Editing a minibinder against a Flavobacterium outer membrane barrel protein

The surface this binder covers is a stretch of beta strands, rich in hydrophobic side chains, with lysine-bearing loops at one edge. It belongs to an outer membrane beta-barrel protein from Flavobacterium, and the sequence shown may be just one domain of it. The binder is a three-helix miniprotein of 69 residues.

Target sequence: MKTIKIFFIITILFTLSANSQITKENWMVGGSANFNNSNSVNSNGNITGSGNGVQIYPNIGYFVYDKFAVGVSAGFSYGKPSSTPSNTSFGLSPFVRYYFLKPDKLINVLAEASYGYNISKVQGNSNTFDSRGYKIKAGPVLYFNSSVGLELTLNYNSSNSDGNTYNYFQAGFGFQIHLKK

Starting binder: GESALQKLIELFAQIMANGGNVTKEQVIQLLSAFLEMLEEILDDDDDDDDEEDARALIKIIKSIIKSMQ

Predicted complex (target, then binder):
Amino acid sequence: MKTIKIFFIITILFTLSANSQITKENWMVGGSANFNNSNSVNSNGNITGSGNGVQIYPNIGYFVYDKFAVGVSAGFSYGKPSSTPSNTSFGLSPFVRYYFLKPDKLINVLAEASYGYNISKVQGNSNTFDSRGYKIKAGPVLYFNSSVGLELTLNYNSSNSDGNTYNYFQAGFGFQIHLKK
Amino acid sequence: GESALQKLIELFAQIMANGGNVTKEQVIQLLSAFLEMLEEILDDDDDDDDEEDARALIKIIKSIIKSMQ
Repeated sequence: MKTIKIFFIITILFTLSANSQITKENWMVGGSANFNNSNSVNSNGNITGSGNGVQIYPNIGYFVYDKFAVGVSAGFSYGKPSSTPSNTSFGLSPFVRYYFLKPDKLINVLAEASYGYNISKVQGNSNTFDSRGYKIKAGPVLYFNSSVGLELTLNYNSSNSDGNTYNYFQAGFGFQIHLKK
Repeated sequence: GESALQKLIELFAQIMANGGNVTKEQVIQLLSAFLEMLEEILDDDDDDDDEEDARALIKIIKSIIKSMQ
């Protein structure tokens, strides 16, 4: 009887340690990065524009309930269209995030919604430009251990700048380090 | 179980090799692989609590795929 209780308690403790990543009051710190090099083409297949860019998104989050986190992401972007001046941007994006499976899964599923406000500057232009929009992303998270998860997400972006709206899908890659309270 | 996750990882690697931009066809492929992965996880899982949330997500993803076709 006592040996069985001790084994059960040890098993529970191991399980709790294994699934502490997304439990209430834990913090998460992580980030993502995206690259793009693309050409704009018209319906005839002619290139109308091209560009390269990099975006880096550090974030911090807090689990207000099991499987549910709120947080903020900062964004930093640099883009260089081939025939126009470079641009840089900085933004802040509050987010909410939900994990759909139990905390002890090695493969989990997340969805995140965020709203961002960004300020951009084009080299050689004295004005700043702002944009705002939302992102909805979802995908698997692969846990290597009780603290570190790798995320692969499909992102839907809707951004508005100066009255123009841009909607697009993007593949995202990121990681989160979970800090047990 | 692993084949759906492998498909998803392979699609992701192809997209990232091409600069991270996705075509409409690649979005459908990613969503379809994600559905397959979710269904495999639910088939192996005996816990009904996970099932309700994940099945709602499956319905949403199926609706999105249909709307894109």

All structures here are computed, and each verdict comes from a prediction of the interface, not from a measured affinity. Every variant is made from the baseline, the best design so far, and compared with it. Edited residues are always the binder's, and the partners they touch are the target's.

1. This variant changes glycine 20 to alanine and leucine 38 to valine. Gly20, in the loop after the first helix, makes a backbone hydrogen bond with the target's Ala171, while Leu38 in the second helix rests on Val109. The ranking is about the same, so the baseline stays. Ala20 adds a backbone bond to Phe35 and the binder's Asn21 bonds to Gln170, but Val38 only grazes Val109. The gains and the loss may cancel.

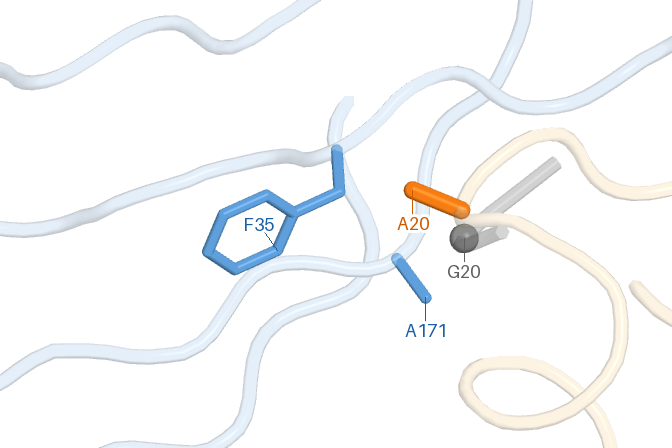
Glycine 20 to alanine beside Phe35 and Ala171, with the old side chain gray, the new one orange and target residues blue, as in all close-ups. Each close-up shows one of several predicted models, with close polar atoms joined by dashes; the text follows the consensus of the predictions, so the two can differ.

2. The edits are phenylalanine 12 to leucine and aspartate 47 to asparagine. From the first helix, Phe12 covers the target's Leu152, Thr153, Ala171 and Gly172; Asp47, in the acidic loop, forms a salt bridge with Lys102. The variant ranks worse and is dropped. The prediction cannot place it reliably, so its contacts are unknown. Losing either the ring or the charge could be responsible.

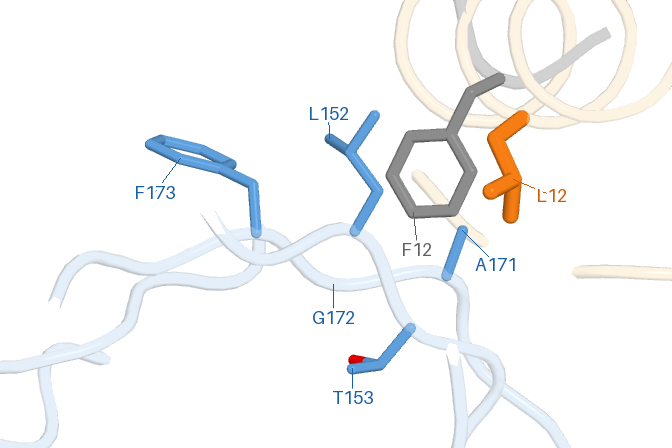
Phenylalanine 12 to leucine, with the target's Leu152, Thr153, Ala171 and Gly172.

3. Next comes phenylalanine 12 to threonine alone, at the same patch around the target's Ala171 and Gly172. The result is a predicted loss, again without a trustworthy binding arrangement, and Phe12 stays. Alanine and glycine leave a low spot on a sheet, which a broad ring probably covers better than threonine or leucine can.

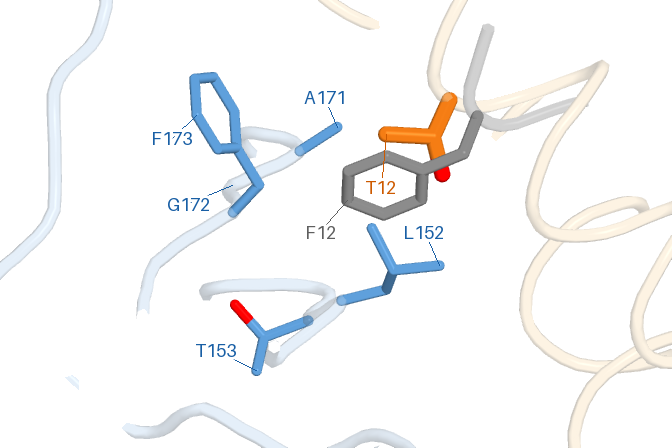
Phenylalanine 12 to threonine, near the target's Leu152, Thr153, Ala171 and Gly172.

4. In the first helix, leucine 8 to tyrosine replaces a side chain that leans on the target's Pro140. This variant comes out ahead in the prediction and becomes the baseline. Tyr8 keeps Pro140, reaches Leu152 and hydrogen bonds to that residue's backbone; the binder's Met68 also meets Phe169. Tyrosine likely suits the spot because it offers a packing surface with a polar tip.

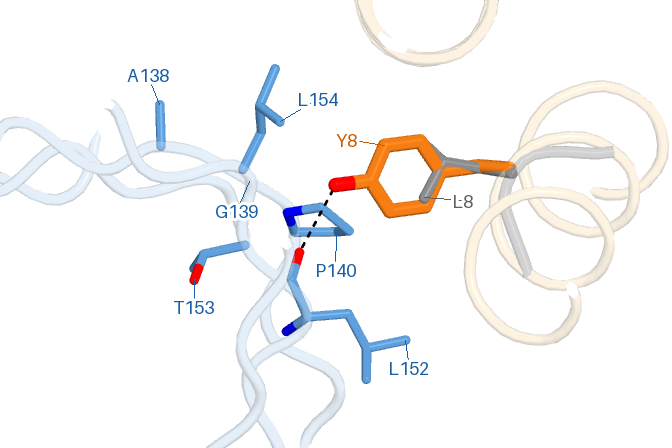
Leucine 8 to tyrosine, with the target's Pro140 and Leu152 among the residues drawn.

5. Valine 27 to alanine trims a second-helix residue that sits against the target's Leu154 and Phe169. It ranks better and is carried forward. Ala27 retains both partners, and the binder's Val22 now also touches Leu154, Gln170 and Ala171. The smaller side chain seems to let the neighbouring loop settle closer to the sheet.

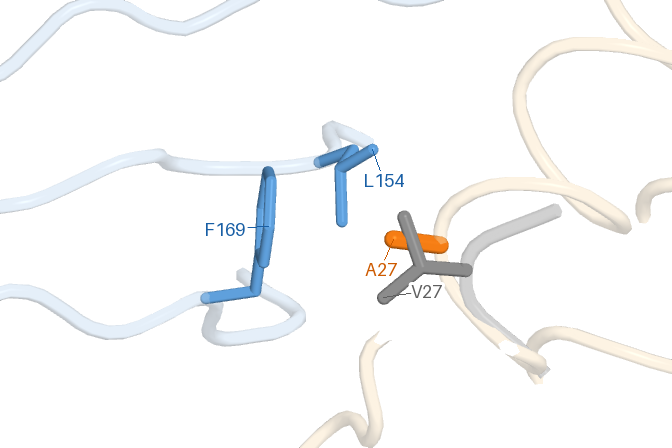
Valine 27 to alanine, facing the target's Leu154 and Phe169.

6. Alanine 27 to glycine removes the methyl group that touches the target's Leu154 and Phe169. The predicted loss is large, and alanine stays. Gly27 loses Phe169 and scarcely reaches Leu154. The methyl probably supplies useful packing, and glycine's flexibility may also unsettle the helix.

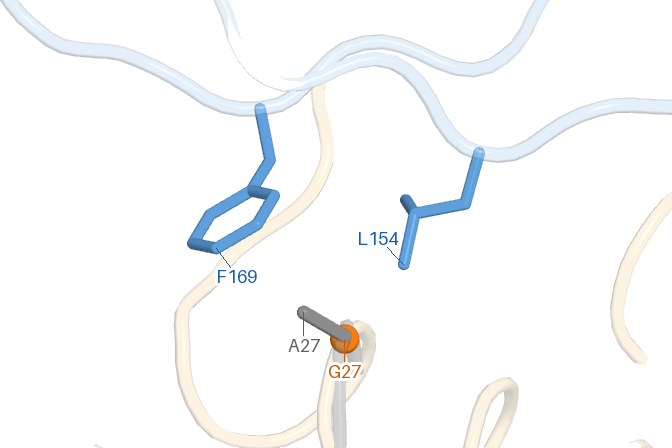
Alanine 27 to glycine, beside the target's Leu154 and Phe169.

7. Alanine 27 to valine is paired with methionine 37 to phenylalanine, also in the second helix. Ala27 touches the target's Leu154 and Phe169, and Met37 lies on Pro140. The pair comes out behind in the prediction and is discarded. Val27 keeps its partners, but the binder's Val22 loses Leu154 and Gln170, consistent with variant 5. Phe37 turns to Ile107, and the binder's Leu5 moves from Leu142 to Pro140. The effect of Phe37 alone is unknown.

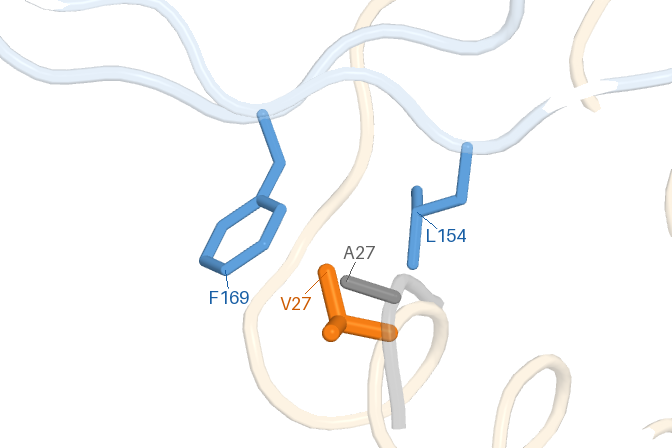
Alanine 27 to valine, with the target's Leu154 and Phe169.

8. The third helix receives aspartate 53 to valine and alanine 54 to asparagine. Asp53 lies against the target's Tyr98 and hydrogen bonds to it, while Ala54 just brushes Phe100 and Leu101. This variant ranks far worse, and neither edit is kept. Val53 still touches Tyr98, but the hydrogen bond passes to Asn54, which also meets Phe100. Farther away, the binder's Phe12 loses Gly172 and its Phe34 trades Pro140 for Ala138, suggesting that the whole binder shifts.

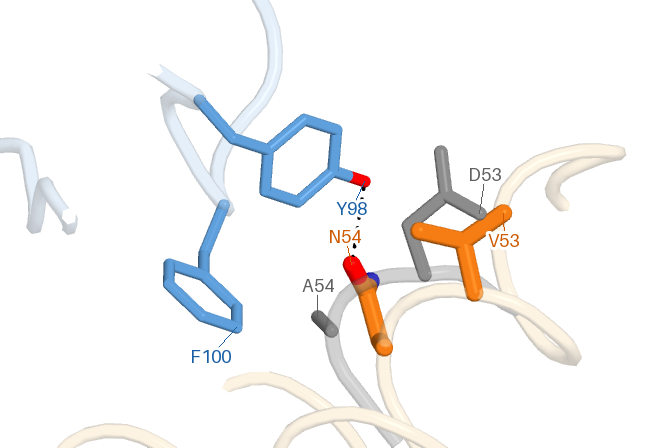
Aspartate 53 to valine and alanine 54 to asparagine near the target's Tyr98 and Phe100, with the old binder laid onto the new pose.

9. Valine 22 to proline alters a loop residue in contact with the target's Leu154, Phe169, Gln170 and Ala171. The prediction is essentially level, and the baseline keeps valine. Pro22 holds on to only Phe169 and Gln170. Those may be enough, or proline's rigidity may offset the lost packing.

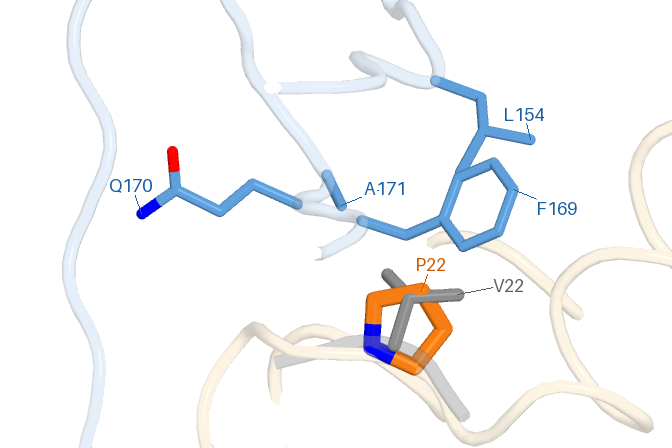
Valine 22 to proline, among the target's Leu154, Phe169, Gln170 and Ala171.

10. This variant combines glutamate 2 to arginine with leucine 57 to phenylalanine. Glu2, near the start of the chain, has no lasting partner, and Leu57 in the third helix touches the target's Phe100. A predicted gain follows, and both edits enter the baseline. Phe57 extends from Phe100 to Val109 and Ala111, while Arg2 finds no regular contact. Wider hydrophobic coverage is the likelier cause, though the charge reversal could contribute.

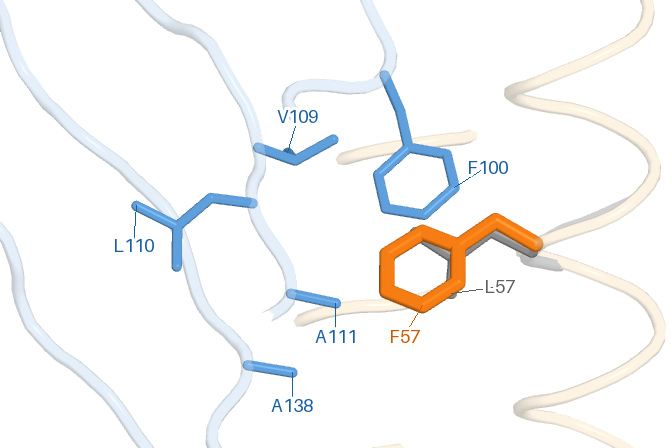
Leucine 57 to phenylalanine, with the target's Phe100, Val109 and Ala111.

11. The edits are valine 22 to glutamine and alanine 27 to tyrosine. Both old residues touch the target's Leu154 and Phe169, and Val22 also reaches Gln170 and Ala171. The variant falls far behind in the prediction and is set aside. Tyr27 packs broadly and hydrogen bonds to the backbone of Phe169 and Ala171, but Gln22 is left skimming Phe169, and the binder's Asp53 loses a salt bridge to Lys67. The ring may displace the loop, although glutamine could also be at fault.

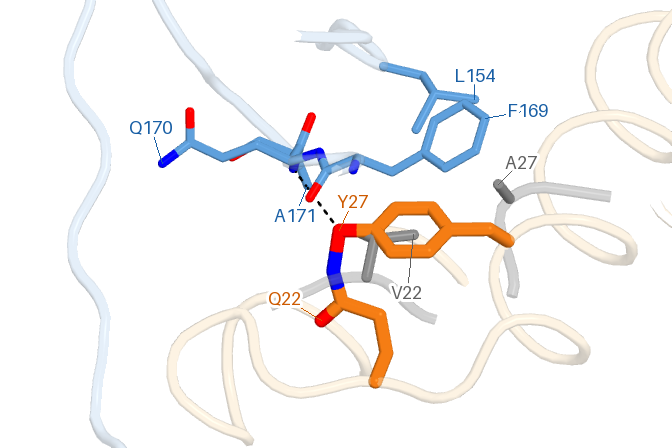
Alanine 27 to tyrosine and valine 22 to glutamine, with the target's Leu154, Phe169, Gln170 and Ala171.

12. Tyrosine 8 to lysine replaces the residue that spans the target's Pro140 and Leu152 and bonds to the latter's backbone. It ranks far worse, with no dependable placement on the target, so Tyr8 remains. A flexible, charged side chain is probably a poor match for a greasy patch that accepts leucine and favors tyrosine.

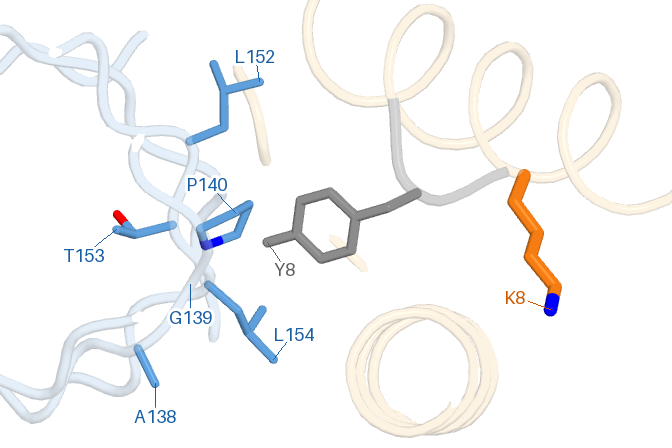
Tyrosine 8 to lysine near the target's Pro140 and Leu152, with the variant laid onto the earlier design's pose.

13. Phenylalanine 34 to aspartate comes with phenylalanine 57 to glutamine. Phe34, in the second helix, lies over the target's Val109, Gly139 and Pro140; Phe57 covers Phe100, Val109 and Ala111. The outcome is a predicted loss, and both rings stay. Asp34 makes only glancing contact, Gln57 keeps just Phe100, and the binder's Asp53 loses its salt bridge and its packing against Tyr98. Polar groups likely fit this nonpolar surface poorly, but the edits cannot be weighed separately.

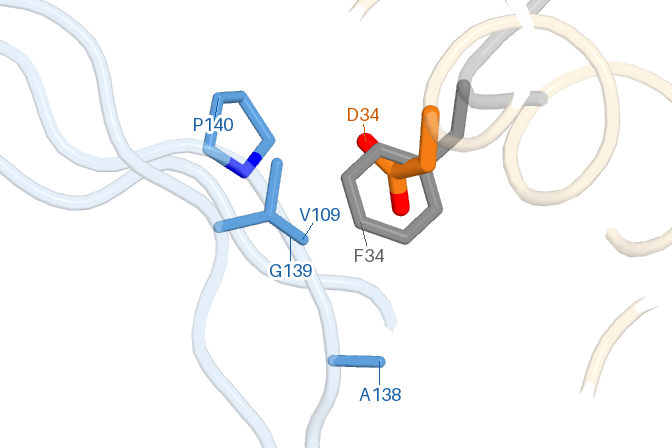
Phenylalanine 34 to aspartate, over the target's Val109, Ala138, Gly139 and Pro140.

14. Here the edits are glycine 20 to tryptophan and leucine 38 to tryptophan. In this baseline Gly20 lightly touches the target's Phe35, Gln170 and Ala171, and Leu38 rests on Leu101 and Val109. The variant comes out well behind in the prediction and is dropped. Trp20 spreads over Phe35, Ala171, Gly172 and Phe173, and Trp38 meets Phe100 and Val109. However, the binder's Met16 leaves Phe35, its Gly19 loses a backbone bond to Asn37, and its Asp53 loses Lys67. One or both bulky rings may crowd out existing contacts.

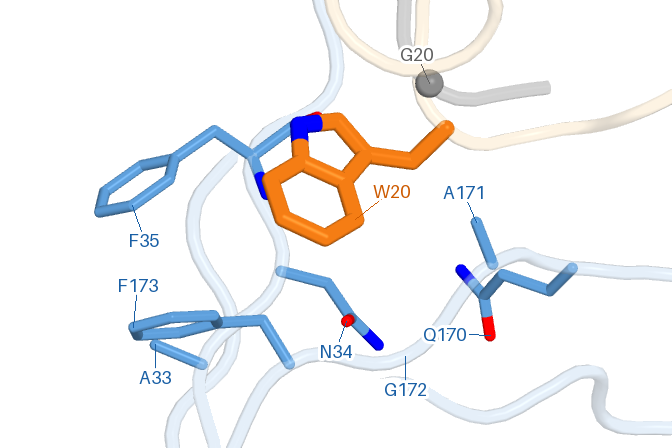
Glycine 20 to tryptophan, with the target's Phe35, Ala171, Gly172 and Phe173.

15. Leucine 38 to isoleucine is combined with glutamate 51 to aspartate. Leu38 touches the target's Leu101 and Val109, whereas Glu51 in the third helix has no consistent partner. The variant ranks better and becomes the baseline. Ile38 touches only Val109, Asp51 stays out of contact, and the binder's Phe34 gains Ala138. That ring may be better seated, but the contacts do not clearly explain the gain or assign it to either edit.

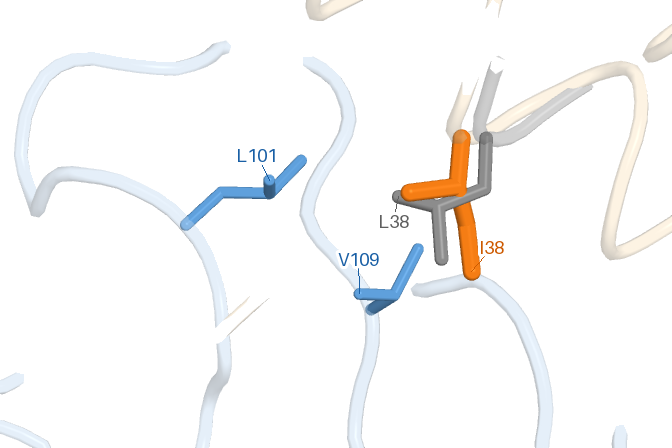
Leucine 38 to isoleucine, beside the target's Leu101 and Val109.

16. Aspartate 53 to proline changes a residue that now pairs with the target's Lys67 while hydrogen bonding to and lying against Tyr98. The prediction puts it behind, and aspartate stays. Pro53 preserves the packing but neither polar interaction. Like valine in variant 8, it lacks a carboxylate, which plausibly matters here; proline may also strain the helix.

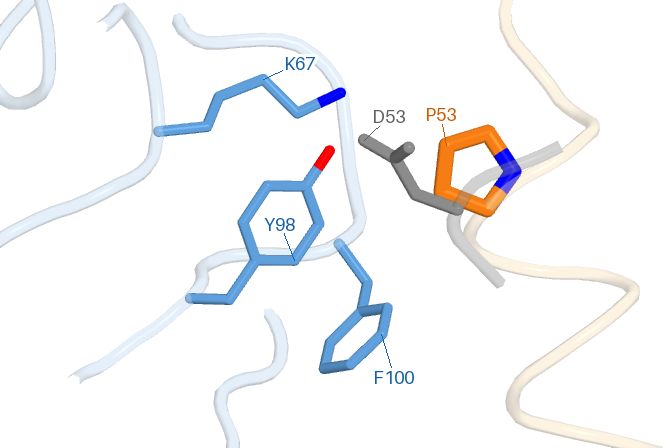
Aspartate 53 to proline, with the target's Lys67, Tyr98 and Phe100.

17. Asparagine 21 to valine replaces a loop residue that hydrogen bonds to the backbone of the target's Asn37. The ranking hardly moves, so the baseline stands. Val21 only brushes Asn37, and the binder's Gly20 loses its backbone bond to Ala171. These particular bonds seem to count for little in the prediction.

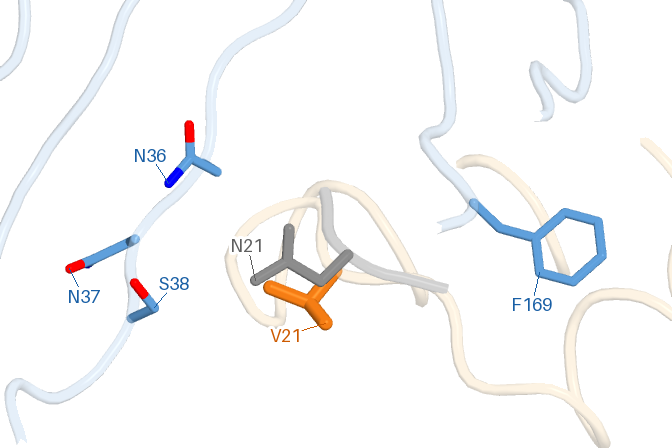
Asparagine 21 to valine, near the target's Asn36, Asn37 and Ser38.

18. Phenylalanine 57 to threonine exchanges the ring that covers the target's Phe100, Val109 and Ala111. This brings a large predicted loss and is not kept. Thr57 touches only Phe100, and the binder's Ile41 loses Ile107. Leucine and glutamine also reach only Phe100, which supports the inference that this position benefits from a large ring.

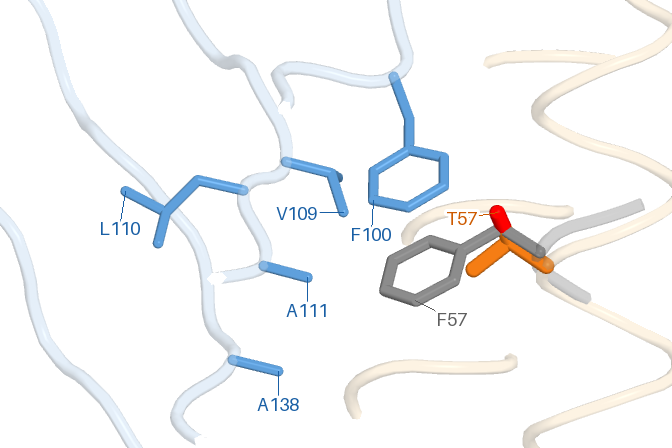
Phenylalanine 57 to threonine, with the target's Phe100, Val109 and Ala111.

The best design overall is variant 15, which ranks far better than the start and has a confidently predicted interface. It carries glutamate 2 to arginine, leucine 8 to tyrosine, valine 27 to alanine, leucine 38 to isoleucine, glutamate 51 to aspartate and leucine 57 to phenylalanine.

Final binder: GRSALQKYIELFAQIMANGGNVTKEQAIQLLSAFLEMIEEILDDDDDDDDDEDARAFIKIIKSIIKSMQ

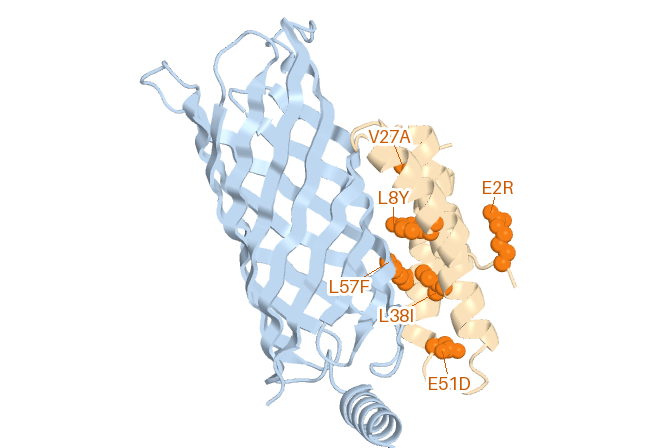
The final complex, with the target pale blue, the binder pale orange and side chains that differ from the start as orange spheres.

On this target, the predictions favor aromatic rings laid across the hydrophobic sheet. The binder's Tyr8 covers the target's Pro140 and Leu152, Phe12 covers the low patch at Ala171 and Gly172, and Phe57 spans Phe100, Val109 and Ala111. Phe34, over Gly139 and Pro140, probably belongs with them, though it is only edited in a pair.

Elsewhere the predictions favor modest size: alanine at binder position 27, facing the target's Leu154 and Phe169, and a medium aliphatic residue such as isoleucine at 38, facing Val109. At the edge, they favor keeping the binder's Asp53 beside the target's Lys67 and Tyr98. The acidic loop also pairs with Lys102 and Lys105, though its contribution is never isolated. The binder's loop tolerates valine at 21 or proline at 22.

The changes to avoid, by these predictions, are smaller or polar replacements for the rings, glycine or added bulk at 27, removal of the acid at 53, and tryptophans together at 20 and 38.